# Fitting a nanobody to a PglD N-terminal domain-containing protein

How can a binder grip a surface that mixes bare backbone, acidic loops and greasy side chains? Glycines offer little to pack against, aspartates are costly to bury without partners, and methionines and aromatic rings favor nonpolar company. This site, on a PglD N-terminal domain-containing protein from Fusobacteriaceae, has all three. Every structure and binding outcome here is a computer prediction, not a measurement.

Target sequence: MTEVILIGAGGHGKVVLDAVLSNPNTDIKIIGFLDDGDINEIHGIKKLGNIKDFVNFKDKKFHIALGNNKFREKIAKELGEENLISIIHKTAYISSISKVGNGTYIGAITVINPECEIGKGCIINTGTIVEHNSYIGDYSHLSYRILVGSESKISSGAMIDMGRIIERNSKIKG

Starting nanobody: QVQLQESGGGLVQAGGSLRLSCAASGNPVSILDMGWYRQAPGKEREFVAAIESSGSKYYADSVKGRFTISRDNAKNTVYLQMNSLKPEDTAVYYCASGYGDYWGQGTQVTVSS

A model of the two together, with the target as the first chain:
């Protein structure tokens, strides 16, 4: 079991936590969360401090469940990106010849087809399809039910709205 | 499904204040991550502020100290209090839930010099 601390206990943090707790085959154990808000517990998982208290958890792994791309990236850089763990919903399909960077969340009913590169610290949310030979830049947030057509390139830090259809061979800045 | 309706925009002189409201329906704002974004003519949409369901608040550097996001769970409404307004704050302001899951129609804010 890899012990992981969640950063962020907002709506996305609850989704990420649910993805772990609902997976009987997971090798991930959420041992607590850090958040700057008033919440002290979610589904039996306790608050360990505010976000900046990550400095007190040496040699721990983290997942940053903050929806804002720039804040997620800032904290990832302060933590050290090597200390981040990806969380992948049990219902997601990821081709064995595609790559997923550290600290990325891949949501329920997501498809990552062959020869894709998914960057670090991304959110690839529920029902999104990334077709073959596509690139998703670091710290991007693809919302629900997006179709990324084959051979597309999405820039780092992009925020792609729910339900968008991106034609094949597209270059998207965000 | 969440529906969002912004209000409170208008014309204001530099140094003035406005309060934007985002009335939500479908889900309580207390369980949503809510945010404000803005888009000036010819520019990309940019993040302004967010309040997460946990109560955590986040601000873009350009508005920190001048803008305050808050919520009123009883009215199912999120607010953006904008103080010390500058001409550079002129934009259409959008309310969003879930960092872009649902968007409002936008409200125009114009800051005259």
């Amino acid at each position: 079991m890899t012990e992981v601390i969640l950063i962020g206990a907002g709506g996305h943090g609850k989704v990420v936590l649910d993805a772990v707790l609902s997976n009987p085959n997971t090798d991930i154990k959420i041992i607590g969360f850090l958040d700057d808000g008033d919440i002290n517990e979610i589904h039996g998982i306790k608050k360990l401090g505010n976000i900046k208290d990550f400095v007190n958890f040496k040699d721990k792994k983290f997942h940053i469940a903050l929806g804002n791309n720039k804040f997620r990236e800032k904290i990832a850089k302060e933590l050290g990106e090597e200390n981040l763990i990806s969380i992948i919903h049990k219902t997601a399909y990821i081709s064995s010849i595609s790559k997923v960077g550290n600290g990325t969340y891949i949501g329920a009913i997501t498809v990552i087809n062959p020869e894709c590169e998914i960057g670090k610290g991304c959110i690839i949310n529920t029902g999104t399809i990334v077709e073959h030979n596509s690139y998703i830049g670091d710290y991007s947030h693809l919302s629900y039910r997006i179709l990324v057509g084959s051979e597309s390139k999405i820039s780092s830090g992009a925020m792609i709205d729910m339900g968008r259809i991106i034609e094949r061979n597209s270059k998207i800045k965000g | 499904q969440v529906q969002l309706q912004e209000s409170g925009g208008g014309l204001v002189q530099a140094g003035g204040s406005l309060r934007l409201s985002c009335a939500a329906s479908g889900n309580p704002v207390s369980i949503l991550d809510m945010g404000w974004y803005r888009q000036a003519p010819g520019k990309e949409r940019e993040f302004v502020a967010a309040i997460e369901s946990s109560g955590s608040k986040y601000y873009a550097d350009s508005v920190k100290g001048r803008f305050t996001i808050s919520r009123d769970n009883a009215k199912n409404t999120v607010y953006l209090q904008m103080n010390s307004l500058k001409p550079e704050d002129t934009a259409v302001y959008y309310c969003a839930s879930g960092y872009g899951d649902y968007w409002g129609q936008g409200t125009q804010v114009t800051v005259s010099s």

Numbering is sequential along each chain rather than by an antibody scheme. Each trial alters the current lead, initially the starting nanobody.

## Trial 1: Position 52

Substituting E to Y at position 52 puts the design far behind in the prediction. In CDR2, E52 packs against target G10 despite the like charge of target D35 nearby. Tyrosine removes that repulsion, but the variant has no reliable modelled pose, perhaps because the ring is too bulky.

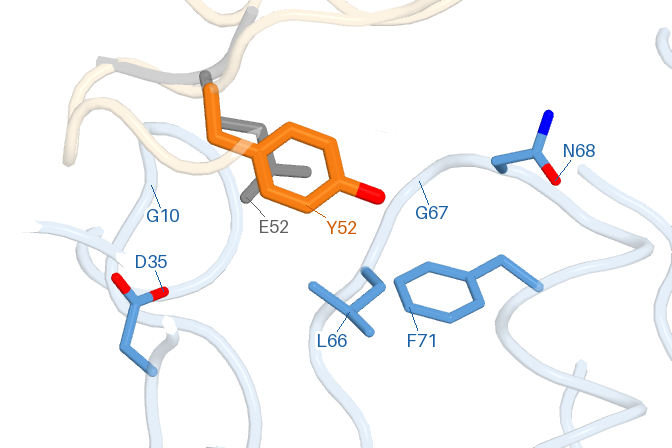
E to Y at position 52 near target G10, D35 and F71, with the old side chain gray, the new one orange and target residues blue. Only one of the repeated predictions is pictured each time, with dashes for its possible hydrogen bonds; the description keeps to bonds found in a majority of the models.

## Trial 2: Position 100

With G to R at position 100, the nanobody is expected to be a weaker binder. This CDR3 glycine only grazes target M159 and D161. Arginine could in principle pair with the aspartate, yet no dependable pose emerges. The loop may need glycine's compactness or flexibility.

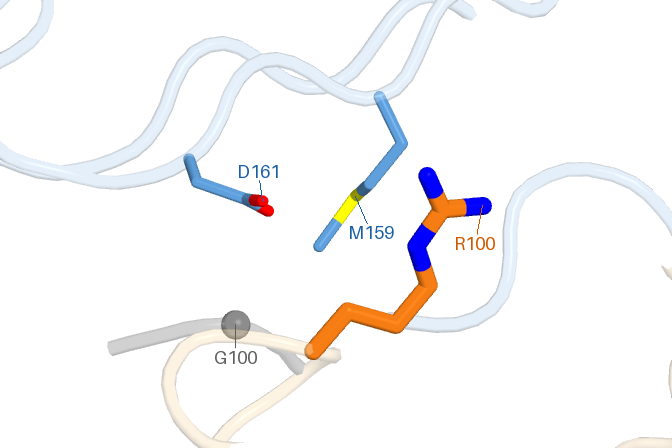
G to R at position 100, with target M159 and D161.

## Trial 3: Position 33

The substitution D to A at position 33 comes out far behind in the prediction. D33 in CDR1 rests on target G10 and hydrogen-bonds to the backbone of target G11. Alanine cannot make that bond, which may explain why its placement becomes uncertain.

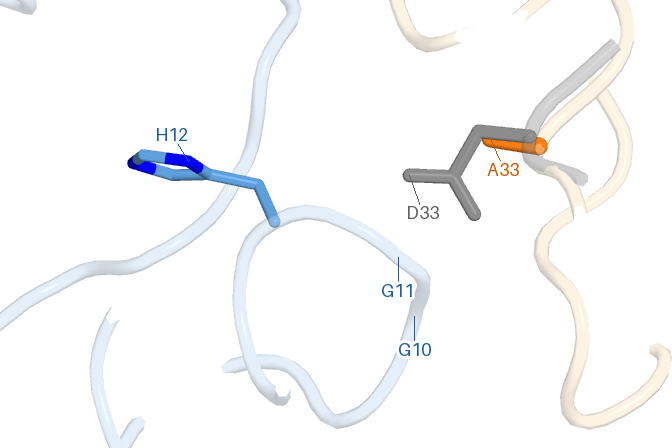
D to A at position 33, overlaid on the earlier pose, with target G10, G11 and H12.

## Trial 4: Position 56

Changing S to D at position 56 is expected to give a much weaker binder. The CDR2 serine hydrogen-bonds to target D35 and the backbone of D36 and G37, and packs on D36. The variant finds no convincing pose, plausibly because it pushes a larger, negative group into an acidic loop.

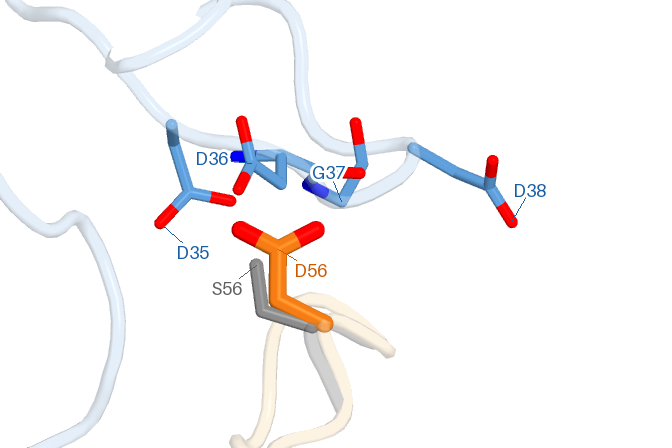
S to D at position 56, overlaid on the earlier pose, with target D35 through D38.

## Trial 5: Position 53

S to I at position 53 leaves predicted binding about level. The CDR2 serine hydrogen-bonds to the backbone of target G11, whereas isoleucine packs against target G10 and K14. Nonpolar contact may compensate for the lost bond, but the current lead keeps serine.

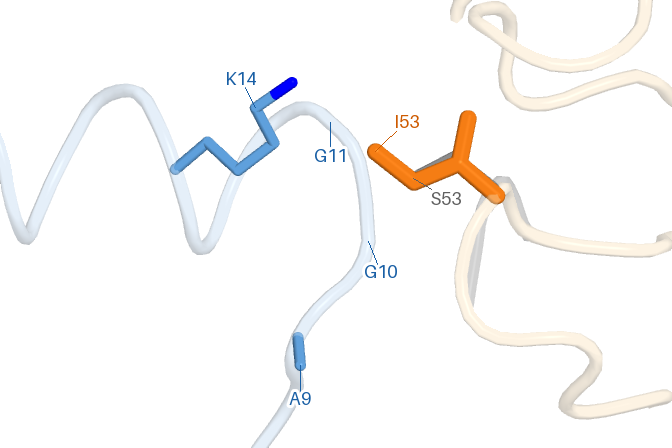
S to I at position 53, with target G10, G11 and K14.

## Trial 6: Position 53

For S to G at position 53, the prediction is again essentially unchanged. Glycine gives up the hydrogen bond and merely brushes target G10 and G11. Elsewhere, binder F47 picks up target N68 and binder Y99 reaches target H141. Serine stays, although its bond appears dispensable.

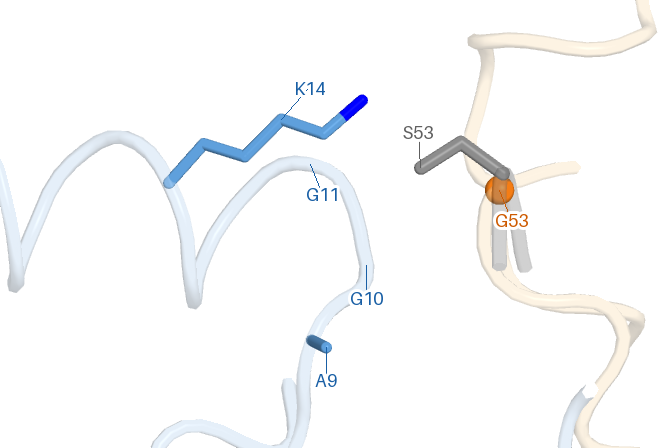
S to G at position 53, with target A9, G10, G11 and K14.

## Trial 7: Position 54

After S to D at position 54, the design falls far behind in the prediction. S54 in CDR2 nestles against target A9 and I39, hydrogen-bonds to D35 and makes a backbone-to-backbone bond with D38. Aspartate probably brings both crowding and repulsion, and its pose is unresolved.

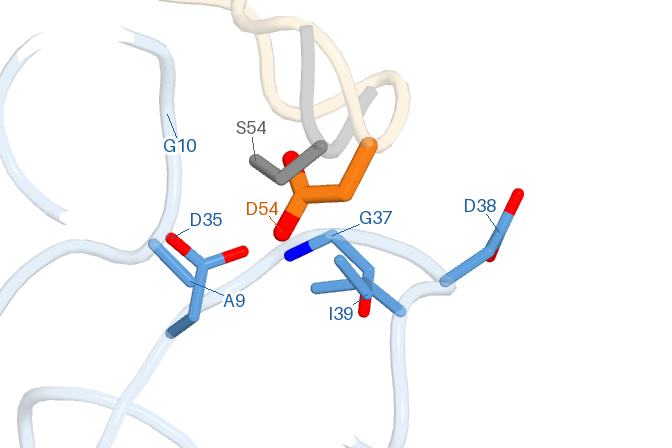
S to D at position 54, overlaid on the earlier pose, with target A9, D35, D38 and I39.

## Trial 8: Position 54

S to W at position 54 yields what is expected to be a far weaker binder. Target A9 and I39 might seem good neighbors for a hydrophobic ring, but no trustworthy pose results. Tryptophan likely cannot fit where serine tucks in beside target D35.

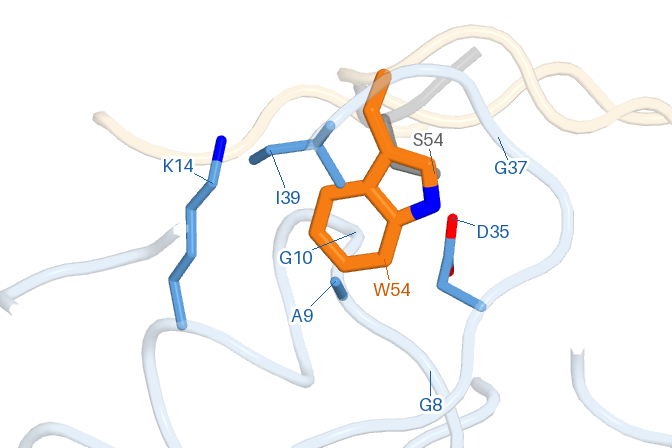
S to W at position 54, overlaid on the earlier pose, with target A9, G10, D35 and I39.

## Trial 9: Position 58

Substituting Y to V at position 58 comes out behind in the prediction. Both residues pack from CDR2 onto target F71, and the variant even adds contact between binder F47 and target N68. A broad aromatic face presumably covers F71 better than valine can.

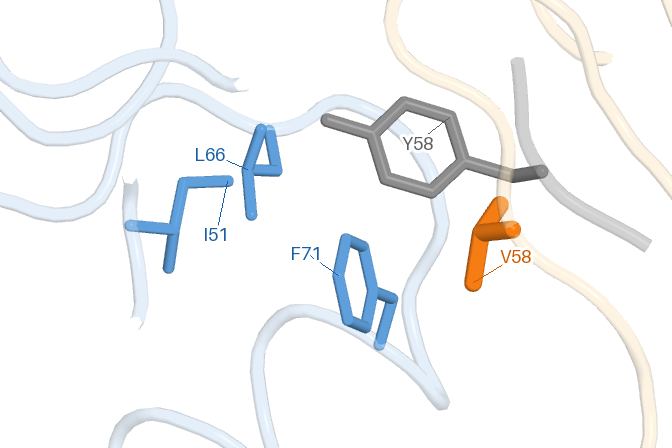
Y to V at position 58, with target I51, L66 and F71.

## Trial 10: Position 53

With S to N at position 53, predicted binding drops sharply. Asparagine could in principle replace serine's bond to target G11, yet the variant cannot be placed with confidence. Size alone is an unlikely cause, since isoleucine is tolerated, and the contacts leave this result unexplained.

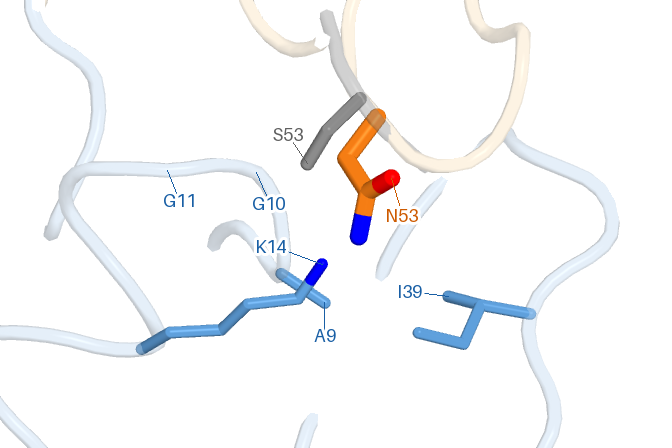
S to N at position 53, overlaid on the earlier pose, with target G10, G11 and K14.

## Trial 11: Position 54

The substitution S to V at position 54 lands far behind in the prediction. Valine is branched and lacks a hydroxyl to offer target D35, and no reliable pose emerges. Together, the substitutions here suggest a tight niche suited to a small hydrogen-bond donor.

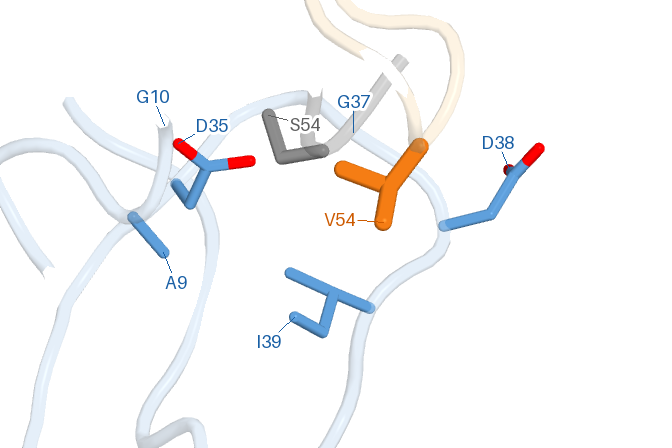
S to V at position 54, overlaid on the earlier pose, with target A9, D35 and I39.

## Trial 12: Position 101

D to Q at position 101 comes out ahead in the prediction and becomes the current lead. In CDR3, aspartate hydrogen-bonds to target S143 and Y144 and packs on Y144. Glutamine drops the S143 bond, keeps both interactions with Y144 and adds packing on target M162. A longer, neutral side chain may better suit these partly nonpolar neighbors.

Binder F47 also gains target N68, and binder Y99 gains target H141, though the same additions accompany no benefit in trial 6.

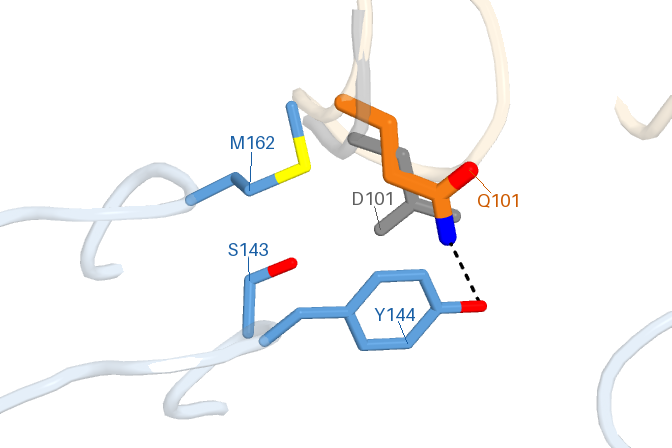
D to Q at position 101, with target S143, Y144 and M162.

## Trial 13: Position 59

Changing Y to I at position 59 is expected to make a stronger binder, and isoleucine joins Q101 in the current lead. The CDR2 tyrosine has no persistent target contact, and isoleucine only skims target F71. Direct contacts do not explain the gain, which might reflect a shift in the loop.

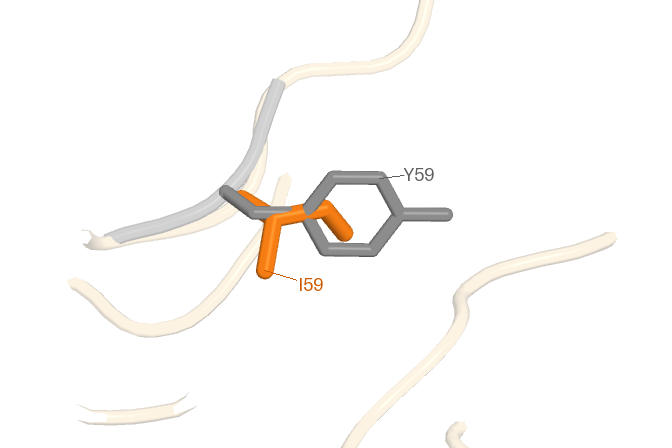
Y to I at position 59, with no target residue close enough to be drawn.

## Trial 14: Position 101

Q to W at position 101 sends the design far behind the current lead in the prediction. Glutamine both bonds to target Y144 and packs against Y144 and M162. Tryptophan offers more nonpolar surface but gives no dependable pose, suggesting that this spot needs a slimmer, flexible residue.

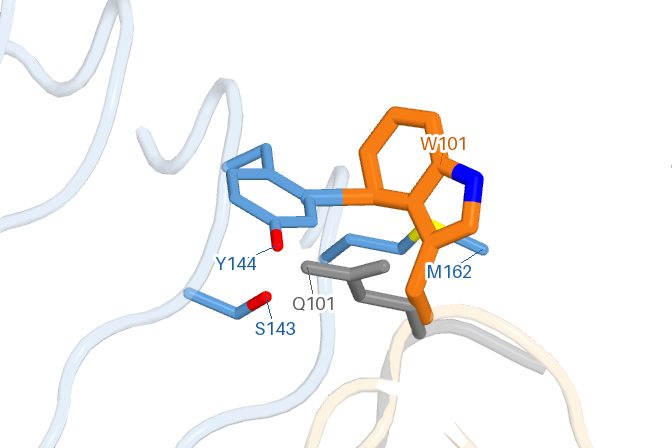
Q to W at position 101, with target S143, Y144 and M162.

## Trial 15: Position 99

With Y to W at position 99, the nanobody is expected to bind much more weakly. The CDR3 tyrosine lies against target G67, N68 and H141, while tryptophan keeps G67 and N68 but loses H141. Binder framework residues Y37 and W103 also leave target M159, and binder R45 loses its salt bridge to target D161. The larger ring may pry that side of the interface open.

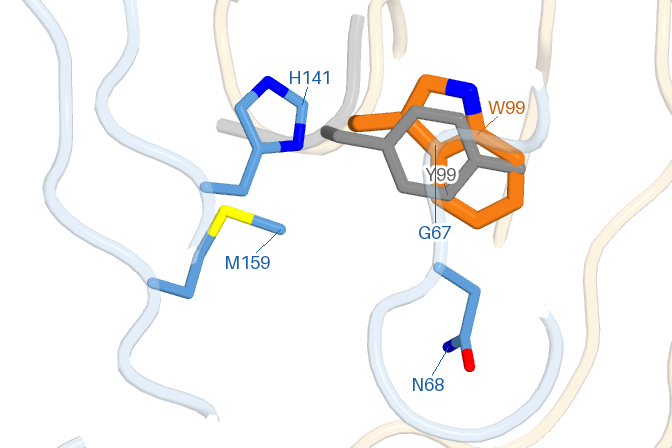
Y to W at position 99, with target G67, N68, H141 and M159.

## Trial 16: Position 56

S to A at position 56 comes out ahead in the prediction and is carried forward with I59 and Q101. Alanine still packs on target D36 but forfeits serine's hydrogen bonds to the D35–G37 stretch. Those bonds may not repay the cost of stripping water from the hydroxyl, leaving a compact methyl group the better fit.

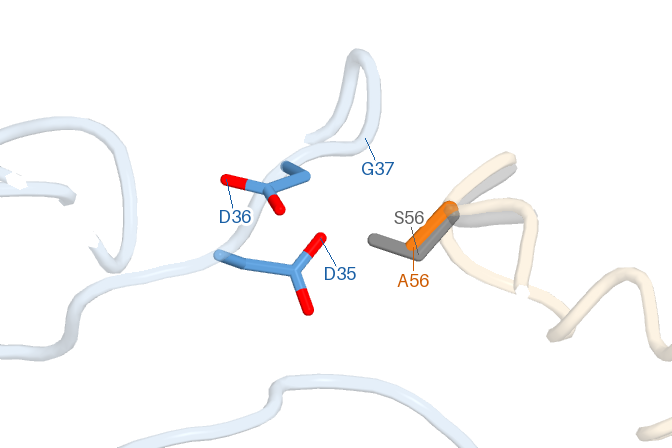
S to A at position 56, with target D35, D36 and G37.

## Trial 17: Position 56

Substituting A to T at position 56 is expected to produce a far weaker binder, so alanine remains. Where alanine sits against target D36, threonine adds a branch and a hydroxyl, and the pose becomes uncertain. Like aspartate, it probably exceeds the available room.

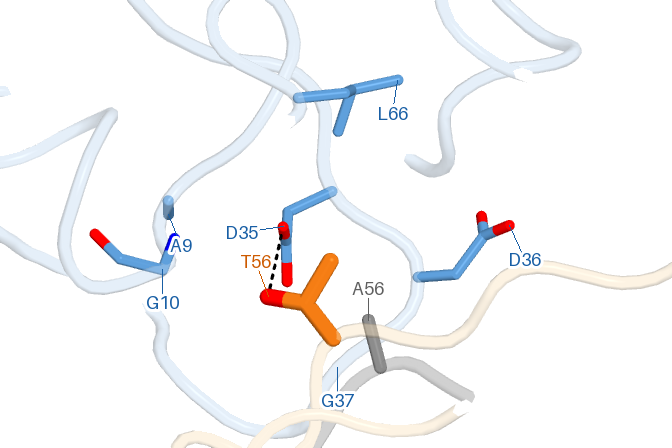
A to T at position 56, overlaid on the earlier pose, with target D35, D36, G37 and L66.

## What this target wants from a binder

The best design combines S to A at position 56, Y to I at position 59 and D to Q at position 101. It comes out far ahead of the starting nanobody in the prediction, with a confidently modelled interface.

Final nanobody: QVQLQESGGGLVQAGGSLRLSCAASGNPVSILDMGWYRQAPGKEREFVAAIESSGAKYIADSVKGRFTISRDNAKNTVYLQMNSLKPEDTAVYYCASGYGQYWGQGTQVTVSS

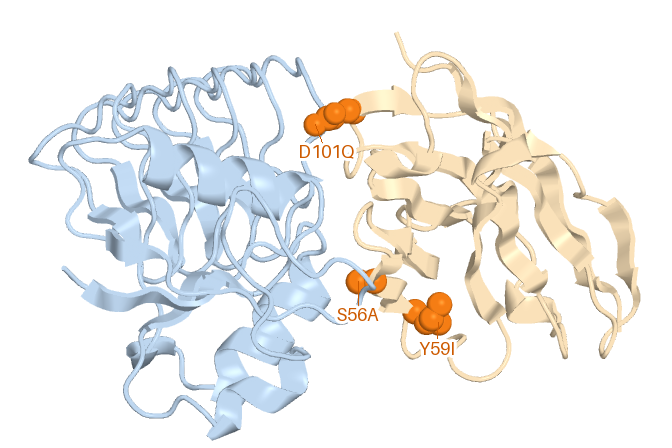
The final complex, with the target pale blue, the binder pale orange and side chains that differ from the start as orange spheres.

Against the target's glycine-rich and acidic loops, the predictions favor close fit: binder D33 bonding to the G11 backbone, E52 on G10, a small hydroxyl at position 54 for D35, and alanine at position 56 against D36. Position 53 accepts serine, glycine or isoleucine, but not asparagine.

Elsewhere they favor tyrosine at binder position 58 on target F71, tyrosine at 99 across G67, N68 and H141, glycine at 100, and neutral glutamine at 101 against Y144 and M162. Isoleucine is preferred at 59 for unclear reasons. The binder's framework contributes too, although it is never varied: Y37 and W103 cover target M159, R45 pairs with D161, and F47 meets N68 and F71.

The predictions argue against adding negative charge beside target D35–D38, enlarging binder positions 54, 56 or 100, and forcing bigger rings into positions 52, 99 or 101.